User: A small helical binder has to pay for stripping water from a protein surface where greasy side chains lie among charged and polar ones. That is the problem on this site of a HAD family hydrolase from Phenylobacterium.

The target is: MVAPSLASLGLSHERPLVLVDVDEVLGLFMQGFGDFLAGRGLEMRIDRFALFQNIYRPGATEHLDIAEGKKLFDAFFAGHCHEIEPAPGGIEALNRLAGSAEILILSNAPAEAERLRTQWLRKHGLSHPLILNSGPKGPIAAGLIAQTPQKTAFVDDLLPNLDSVQDHSPPTATFQHVADLRLRPLAPRSDRHPRIDDWAELADAIEAAIRD

The starting design, a 93-residue minibinder, is: SSDDEADKELDRRADKFVEKLVEEHPELFAKFLKRLKKKAAASGGSSLSDEEYEEKLKEKLREAYKIFWQSGLFDNFDVESLAEDAQDFVDSN

Predicted structure:
Amino acid sequence: MVAPSLASLGLSHERPLVLVDVDEVLGLFMQGFGDFLAGRGLEMRIDRFALFQNIYRPGATEHLDIAEGKKLFDAFFAGHCHEIEPAPGGIEALNRLAGSAEILILSNAPAEAERLRTQWLRKHGLSHPLILNSGPKGPIAAGLIAQTPQKTAFVDDLLPNLDSVQDHSPPTATFQHVADLRLRPLAPRSDRHPRIDDWAELADAIEAAIRD
Amino acid sequence: SSDDEADKELDRRADKFVEKLVEEHPELFAKFLKRLKKKAAASGGSSLSDEEYEEKLKEKLREAYKIFWQSGLFDNFDVESLAEDAQDFVDSN
């Protein structure tokens, strides 16, 4: 994918740019996926910061095959990903940040989920543009960031994506946020990316990072 | 294009993952290799050299790593834990 122009997205290069993930950042993905699994007679056991390794049949001692979990993941995004609950404080924080920054939603949801992911954003009052990416986020983020002389920030729950964006765009301020309370103690940390799990506190840190 | 750059970065990270596994956890890699050879023998395929089995395992682990990236499966930076999850994927396919 070639990075679209900021103008084509309705974004200005006169204000700071903030790139924000959805799953486990703005939306409670593990909760929503767990509910989807429960409806199919499966269990989500959150004993590690993982996804497919946490899916069990009732009474089983081993998780489902990863390939079987992948099929469930794909089914969730095809029909149910718009049903997740918003993370506490996230919508409010983005509304606050939009007063002084351009907001762009950068998600690795499957391309087939674009309509439902857009529906979810609009349902929660977010009109910001959405980009669906596959693989590391650094290259697409760098293509967007290169179009503005303004300061930039990026928020994600996954250290590999935070590393990717930081490696490709060293001046960009990167923050880790983990929305699900059960995942927070399990999520790895990195000295490269401040971990801020309260959205109000994170919004303060983002504003400080993009202030000139 | 950003897709081409992402694919190259993903290839590089998958290569580094396998390299770290071989260097830092050679006994675990040998265990996985033994499983692959045993599975192949049970299926009646046994014409590959040890070096060919090793390259086959590395390629399967790289493939599994890339699928984990696309699925958002990265749960830690511990090579051993990630390698066991990747091996579970290899065993399933």

How does it sit?

Expert: Its first helix lies along the target's Pro136, Pro139 and Ser164. Its third helix and the following loop reach the target's Phe52 and Pro160, and its fourth helix meets Arg48 and Ile66. All structures and binding changes here are computed, with none measured.

User: In the first trial, do the binder substitutions E9Q, L10M, L73F and N76S leave the target more firmly bound in the prediction?

Expert: No, far less firmly, so the start remains the working design. There, Glu9 hydrogen-bonds to the target's Ser164 and His168, Leu10 touches its Pro136, Leu73 meets its Phe52, and Asn76 is marginal. The variant has no reliable placement, leaving the cause open.

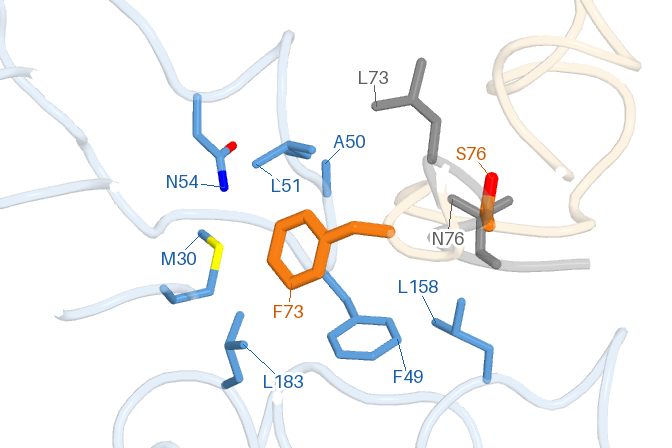
L73F and N76S, overlaid on the earlier pose near the target's Phe49, Ala50 and Leu51, with old side chains gray, new ones orange and target residues blue. Throughout, dashed lines are the polar contacts of just the one model drawn; the discussion ignores those that don't recur across predictions.

User: Say whether E9Y with S71N hurts or helps predicted binding.

Expert: Neither, and the pair is set aside. Tyr9 trades the glutamate's hydrogen bonds for one to the target's Asp167 while lying against Ser164 and His168, perhaps an even exchange. In the third helix, position 71 moves from the target's Phe52 to Lys70.

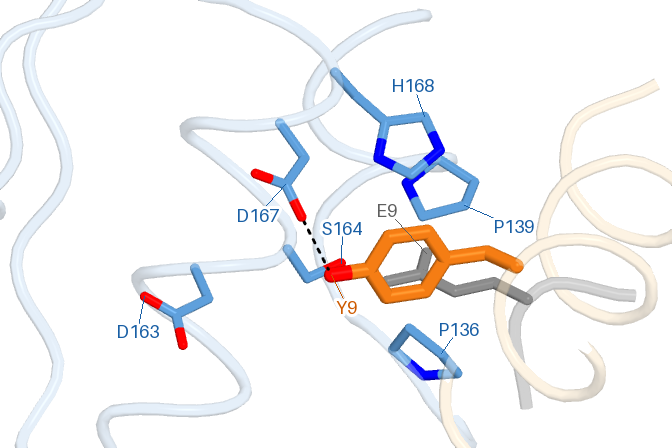
E9Y beside the target's Ser164, Asp167 and His168.

User: Describe the change in predicted affinity from F74H and S92Y.

Expert: It holds about steady, and neither is kept. In the loop, histidine offers the target's Pro160 a flat ring much as phenylalanine does. Tyr92, in the fourth helix, reaches the target's Ala67 where serine has no lasting partner, without evident benefit.

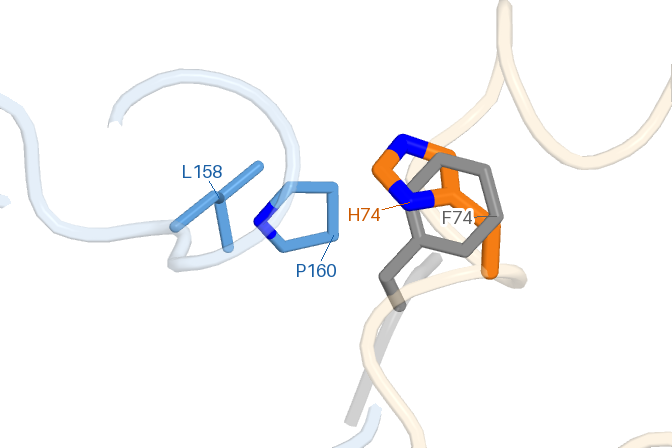
F74H by the target's Leu158 and Pro160.

User: In which direction do W69F and L73M push predicted binding?

Expert: Upward, and both enter the working design. At 69, in the third helix, the smaller ring still covers the target's Gly135, Pro136 and Pro160. Met73 leaves the target's Phe52 for Phe49, Ala50 and Leu51, where an unbranched, flexible chain may fit better than leucine. The credit cannot be divided.

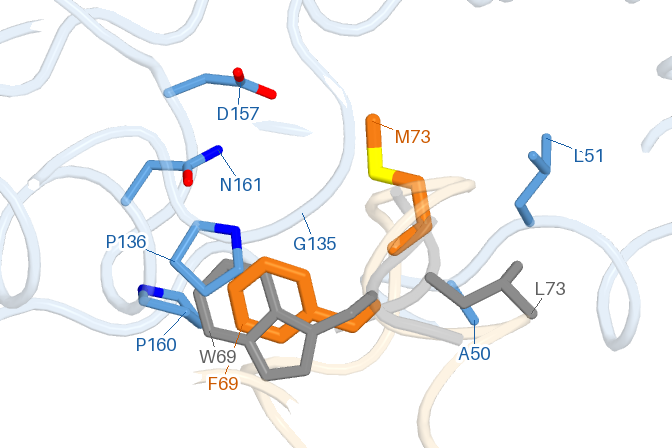
L73M and W69F among the target's Ala50, Leu51, Pro136 and Pro160.

User: I'm curious whether E9Q with D75N is predicted to hold the target more firmly than the working design does.

Expert: No, much less firmly, and both are dropped. Each makes an acid into a neutral amide: Glu9 bonds to the target's Ser164 and His168, and the loop's Asp75 to the backbone of the target's Leu159. Either bond network could suffer, but no dependable pose emerges to say.

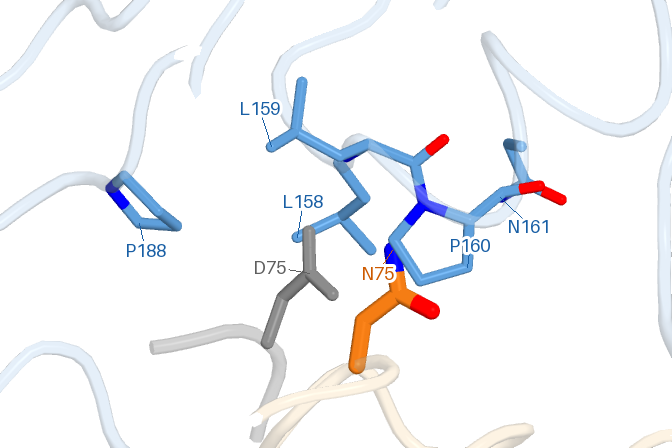
D75N, overlaid on the earlier pose near the target's Leu159, Pro160 and Pro188.

User: Do E9D, F68R, F69W and F89H hurt or help in the model?

Expert: They hurt badly and are discarded. Besides shortening Glu9 and enlarging Phe69, they put polar groups where Phe68 meets the target's Phe52 and Phe89 meets its Ile66. Those greasy partners would poorly repay the lost water, though the variant's placement is too uncertain to confirm this.

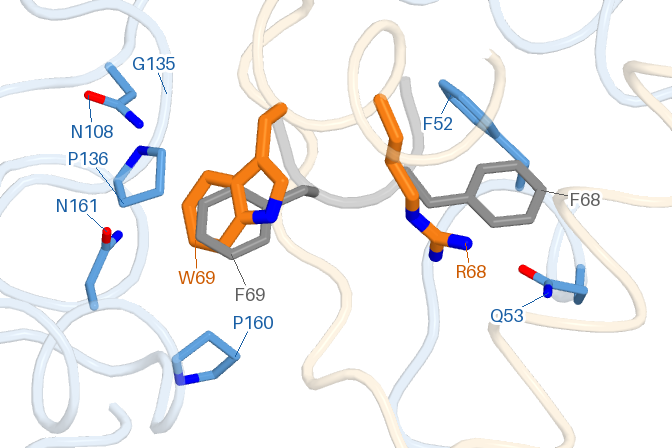
F69W and F68R near the target's Phe52, Pro136 and Pro160.

User: What happens to predicted affinity with L10A and R13E?

Expert: It falls steeply, so the working design stands. Both lie in the first helix. Ala10 hardly reaches the target's Pro136, which leucine covers. Arg13 donates a hydrogen bond to the backbone of the target's Pro160, whereas glutamate cannot and finds no lasting partner. Either loss could matter.

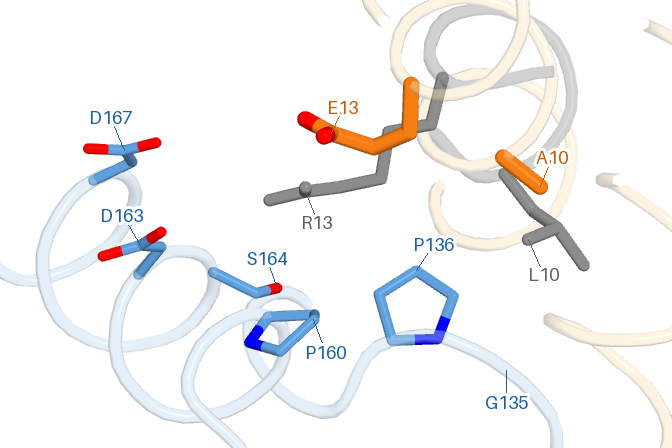
R13E and L10A near the target's Pro136, Pro160 and Asp167.

User: Which way do S2D, E9D, M73L and D75A move predicted binding?

Expert: Sharply downward, and none is kept. Asp2 loses serine's hold on the target's Met1, Pro139 and Ile140. Asp9 bonds to the target's Ser164 but no longer His168. Leu73 exchanges the target's Phe49, Ala50 and Leu51 for Phe29, and Ala75 gives up the bond to its Leu159. The damage may be spread among them.

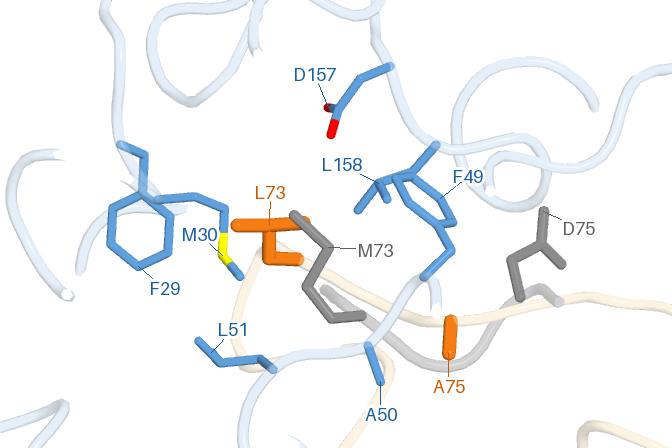
M73L and D75A by the target's Phe29, Phe49, Ala50 and Leu51.

User: Is the target modelled as more firmly bound with S2Y, R13W, D75N and S92T?

Expert: Yes, far more firmly, and all four join the working design. Tyr2 keeps a backbone bond to the target's Met1 and adds Val2 and Ala3 to its contacts with Pro139 and Ile140. Trp13 trades arginine's hydrogen bond for broad contact with the target's Pro136, Pro160 and Ser164. Aromatic faces suit proline rings, so these two plausibly drive the gain, though neither is isolated.

Thr92 stays against the target's Asp65, while Asn75 loses the bond to its Leu159 and retains Pro188. That D75N is tolerated here casts suspicion on E9Q in their earlier pairing.

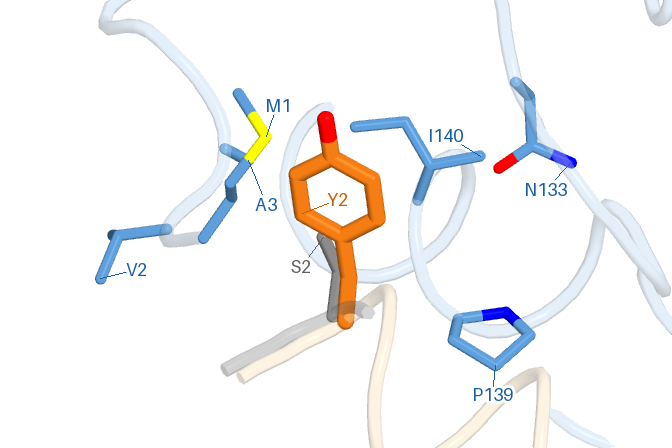
S2Y among the target's Met1, Val2, Ala3, Pro139 and Ile140.

User: Say whether Y2I, F68L and S81A help or hurt predicted binding.

Expert: They hurt, and are left behind. Ile2 keeps the backbone bond but rests less against the target's Met1. Leu68 still meets the target's Ile66, as Phe68 now does. Ala81, in the fourth helix, lacks the hydroxyl that bonds to the target's Arg48. Small losses may add up.

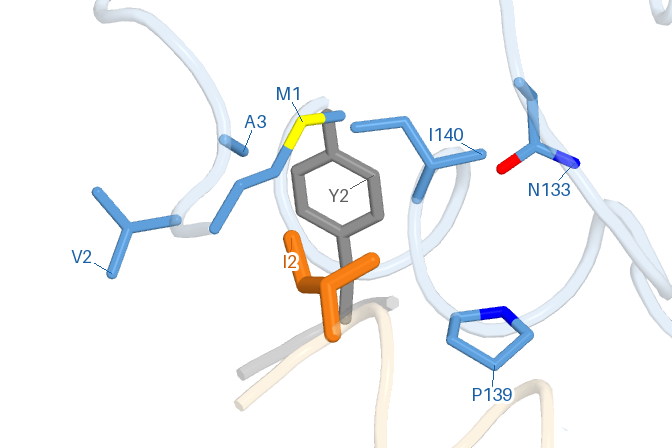
Y2I by the target's Met1, Val2, Pro139 and Ile140.

User: Describe how predicted affinity responds to W13R, F69W and T92D.

Expert: It falls a long way, and the working design is unchanged. Arg13 forms a salt bridge with the target's Asp167 but surrenders tryptophan's cover of the prolines. Trp69 loses the target's Leu158 and Asn161. Asp92 bonds to the backbone of the target's Ile66, yet sits close to its Asp65, where like charges probably repel.

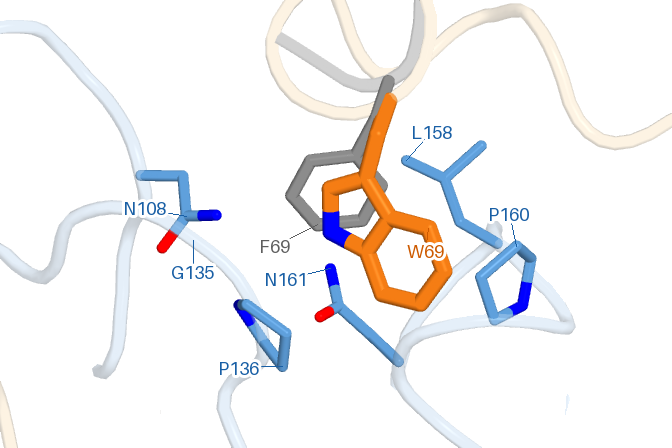
F69W near the target's Gly135, Pro136, Leu158 and Pro160.

User: Where do E9I and N75W send predicted binding?

Expert: Far downward, so neither stays. Ile9 touches the target's Pro136, Pro139 and His168 but cannot make glutamate's hydrogen bonds. Trp75 leaves the target's Pro188 and only grazes Pro160. The whole binder shifts, suggesting that lost polar anchoring, excess bulk in the loop, or both unsettle it.

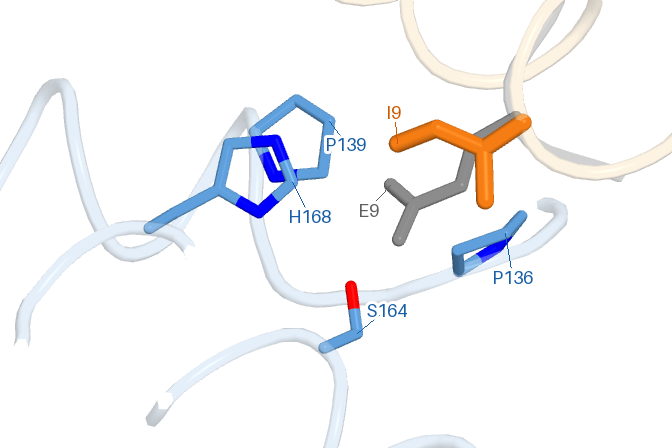
E9I facing the target's Pro136, Ser164 and His168.

User: Would E9Y, F69E, F74I and N76S give a firmer predicted hold?

Expert: No, a far weaker one, without a trustworthy pose, and they are dropped. Glu9 loses its acid, the ring at 74 leaves the target's Leu158 and Pro160, and marginal Asn76 shrinks. F69E is a natural suspect, since it puts charge on the target's largely nonpolar patch around Pro136, and E9Y was tolerated earlier.

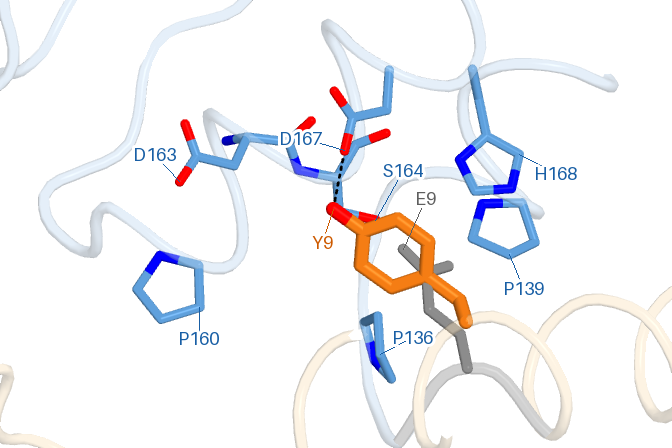
E9Y near the target's Ser164, Asp167 and His168.

User: Are Y2L, I67Y and M73L expected to hurt or help?

Expert: To hurt greatly, and none is adopted. Leu2 keeps tyrosine's partners. In the third helix, Tyr67 meets the target's Lys70 instead of Phe52. Met73 by now occupies a mostly greasy pocket including the target's Phe29, Met30, Phe49, Leu51 and Leu183, while Leu73 reaches only Phe52. Vacating that pocket seems costly.

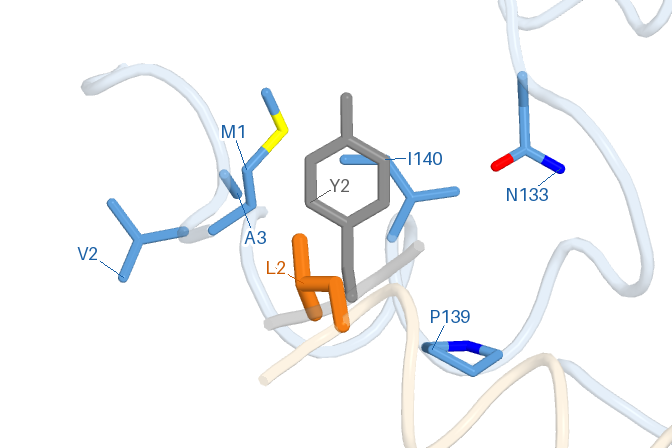
Y2L beside the target's Met1, Val2, Ala3 and Ile140.

User: How does predicted affinity change with Y2D, S71G and M73L?

Expert: It drops heavily, and the working design stays. Asp2 bonds to the backbone of the target's Ala3 but loses Met1 and Val2. Gly71 gives up serine's contact with the target's Leu51 and Phe52, and may loosen the helix. Leu73 retains only Phe29 and Leu51 of the target's pocket, again appearing the poorer fit.

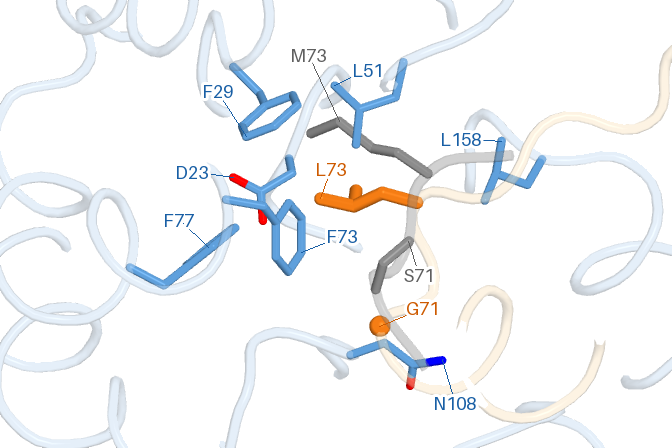
M73L and S71G near the target's Phe29, Leu51 and Phe73, with the old binder overlaid on the new pose.

User: In which direction do D3Y, L10S, M73R and D85G take predicted binding?

Expert: Steeply downward, with a shifted pose, and all are discarded. Arg73 forms salt bridges with the target's Asp21 and Asp157 but abandons most of the greasy pocket. Tyr3 loses a hydrogen bond to the target's Met1, Ser10 scarcely reaches its Pro136, and Gly85 forfeits the bonds to its Arg48 and Gln53. The new charge pairs apparently cannot compensate.

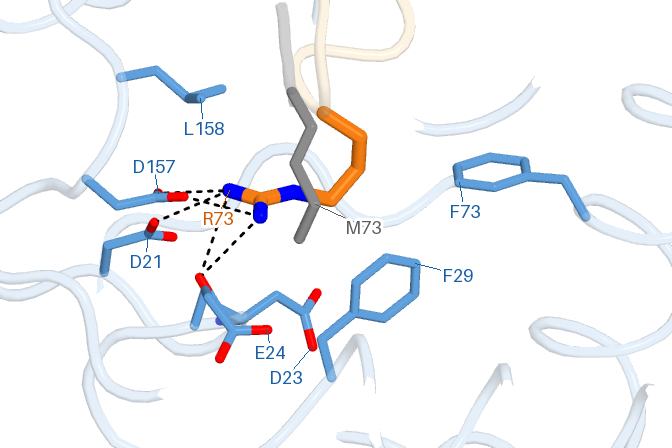
M73R by the target's Asp21, Asp23, Phe29 and Asp157, with the old binder overlaid on the new pose.

User: Do F74I, S81Q and D91E bind the target more firmly in the prediction?

Expert: Yes, more firmly, and the working design takes all three. Ile74 only brushes the target's Leu158 and Pro160, Gln81 rests against its Arg48 without serine's hydrogen bond, and position 91 has no lasting partner either way. The binder's Asp88 gains a bond to the target's His63, but otherwise the contacts do not explain the improvement.

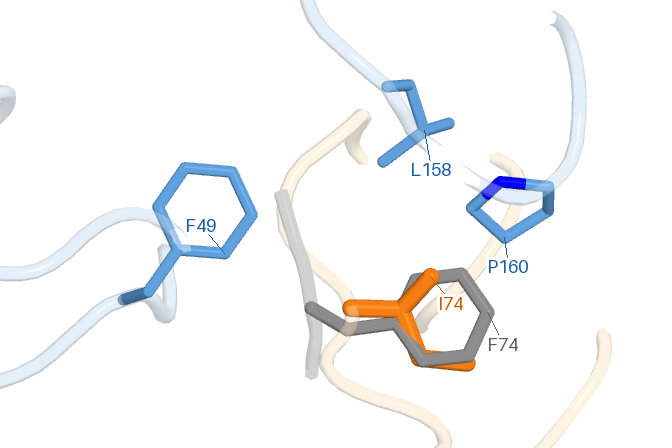
F74I near the target's Phe49, Leu158 and Pro160.

User: Say whether Y2L, E9R, D88E and F89H hurt or help the computed binding.

Expert: They hurt severely and are not kept. They remove the ring beside the target's Met1, reverse the charge facing its Ser164 and His168, lengthen the acid bonded to His63, and put a polar ring by Ile66. With no credible pose, the blame cannot be assigned.

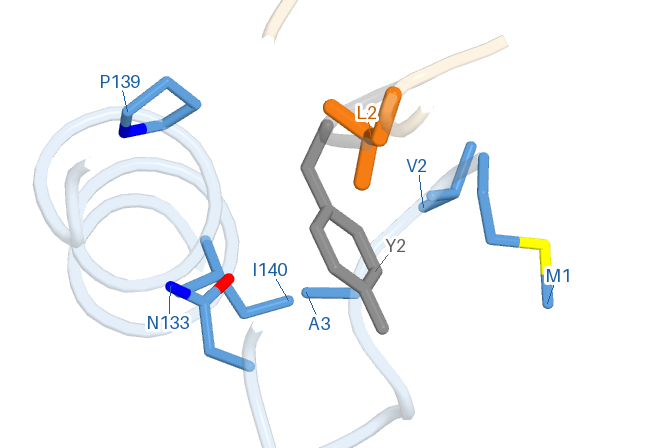
Y2L near the target's Met1, Pro139 and Ile140.

User: Which design is best overall?

Expert: It carries S2Y, R13W, W69F, L73M, F74I, D75N, S81Q, D91E and S92T, and is predicted to bind far better than the start, with a confidently modelled interface.

Its sequence is: SYDDEADKELDRWADKFVEKLVEEHPELFAKFLKRLKKKAAASGGSSLSDEEYEEKLKEKLREAYKIFFQSGMINNFDVEQLAEDAQDFVETN

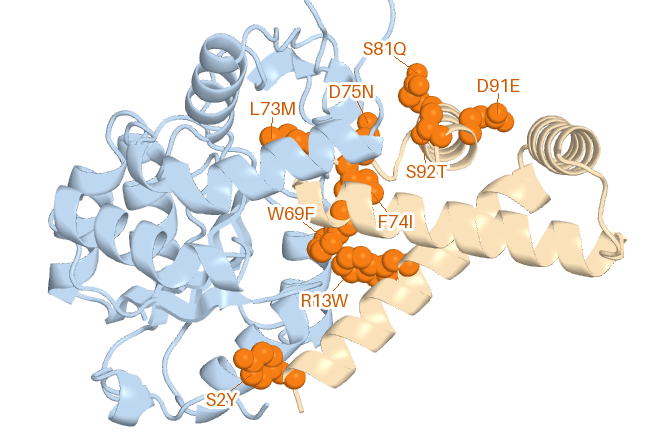
The whole final complex, with the target pale blue, the binder pale orange and side chains that differ from the start as orange spheres.

User: What does this target want from a binder?

Expert: The predictions favor nonpolar cover with well-placed polar anchors, though every trial combines substitutions, so individual roles are inferred. They favor tyrosine at binder position 2 against the target's N-terminus, Leu10, Trp13 and Phe69 around the target's Pro136 and Pro160, and flexible methionine at 73 in the pocket by the target's Phe29 and Leu51. The binder's Phe68 and Phe89 cover the target's Ile66.

Among the anchors, the binder's Glu9 bonds to the target's Ser164 and His168, and only tyrosine, which also hydrogen-bonds, ever replaces it without a predicted loss. The binder's Asp85 pairs with the target's Arg48, and Asp88 with its His63.

The predictions argue against charge at 2, 69 or 73, leucine at 73, small residues at 10, tryptophan at 75, and an acid at 92 beside the target's Asp65. They give no reason to trade a well-fitted nonpolar contact for a salt bridge.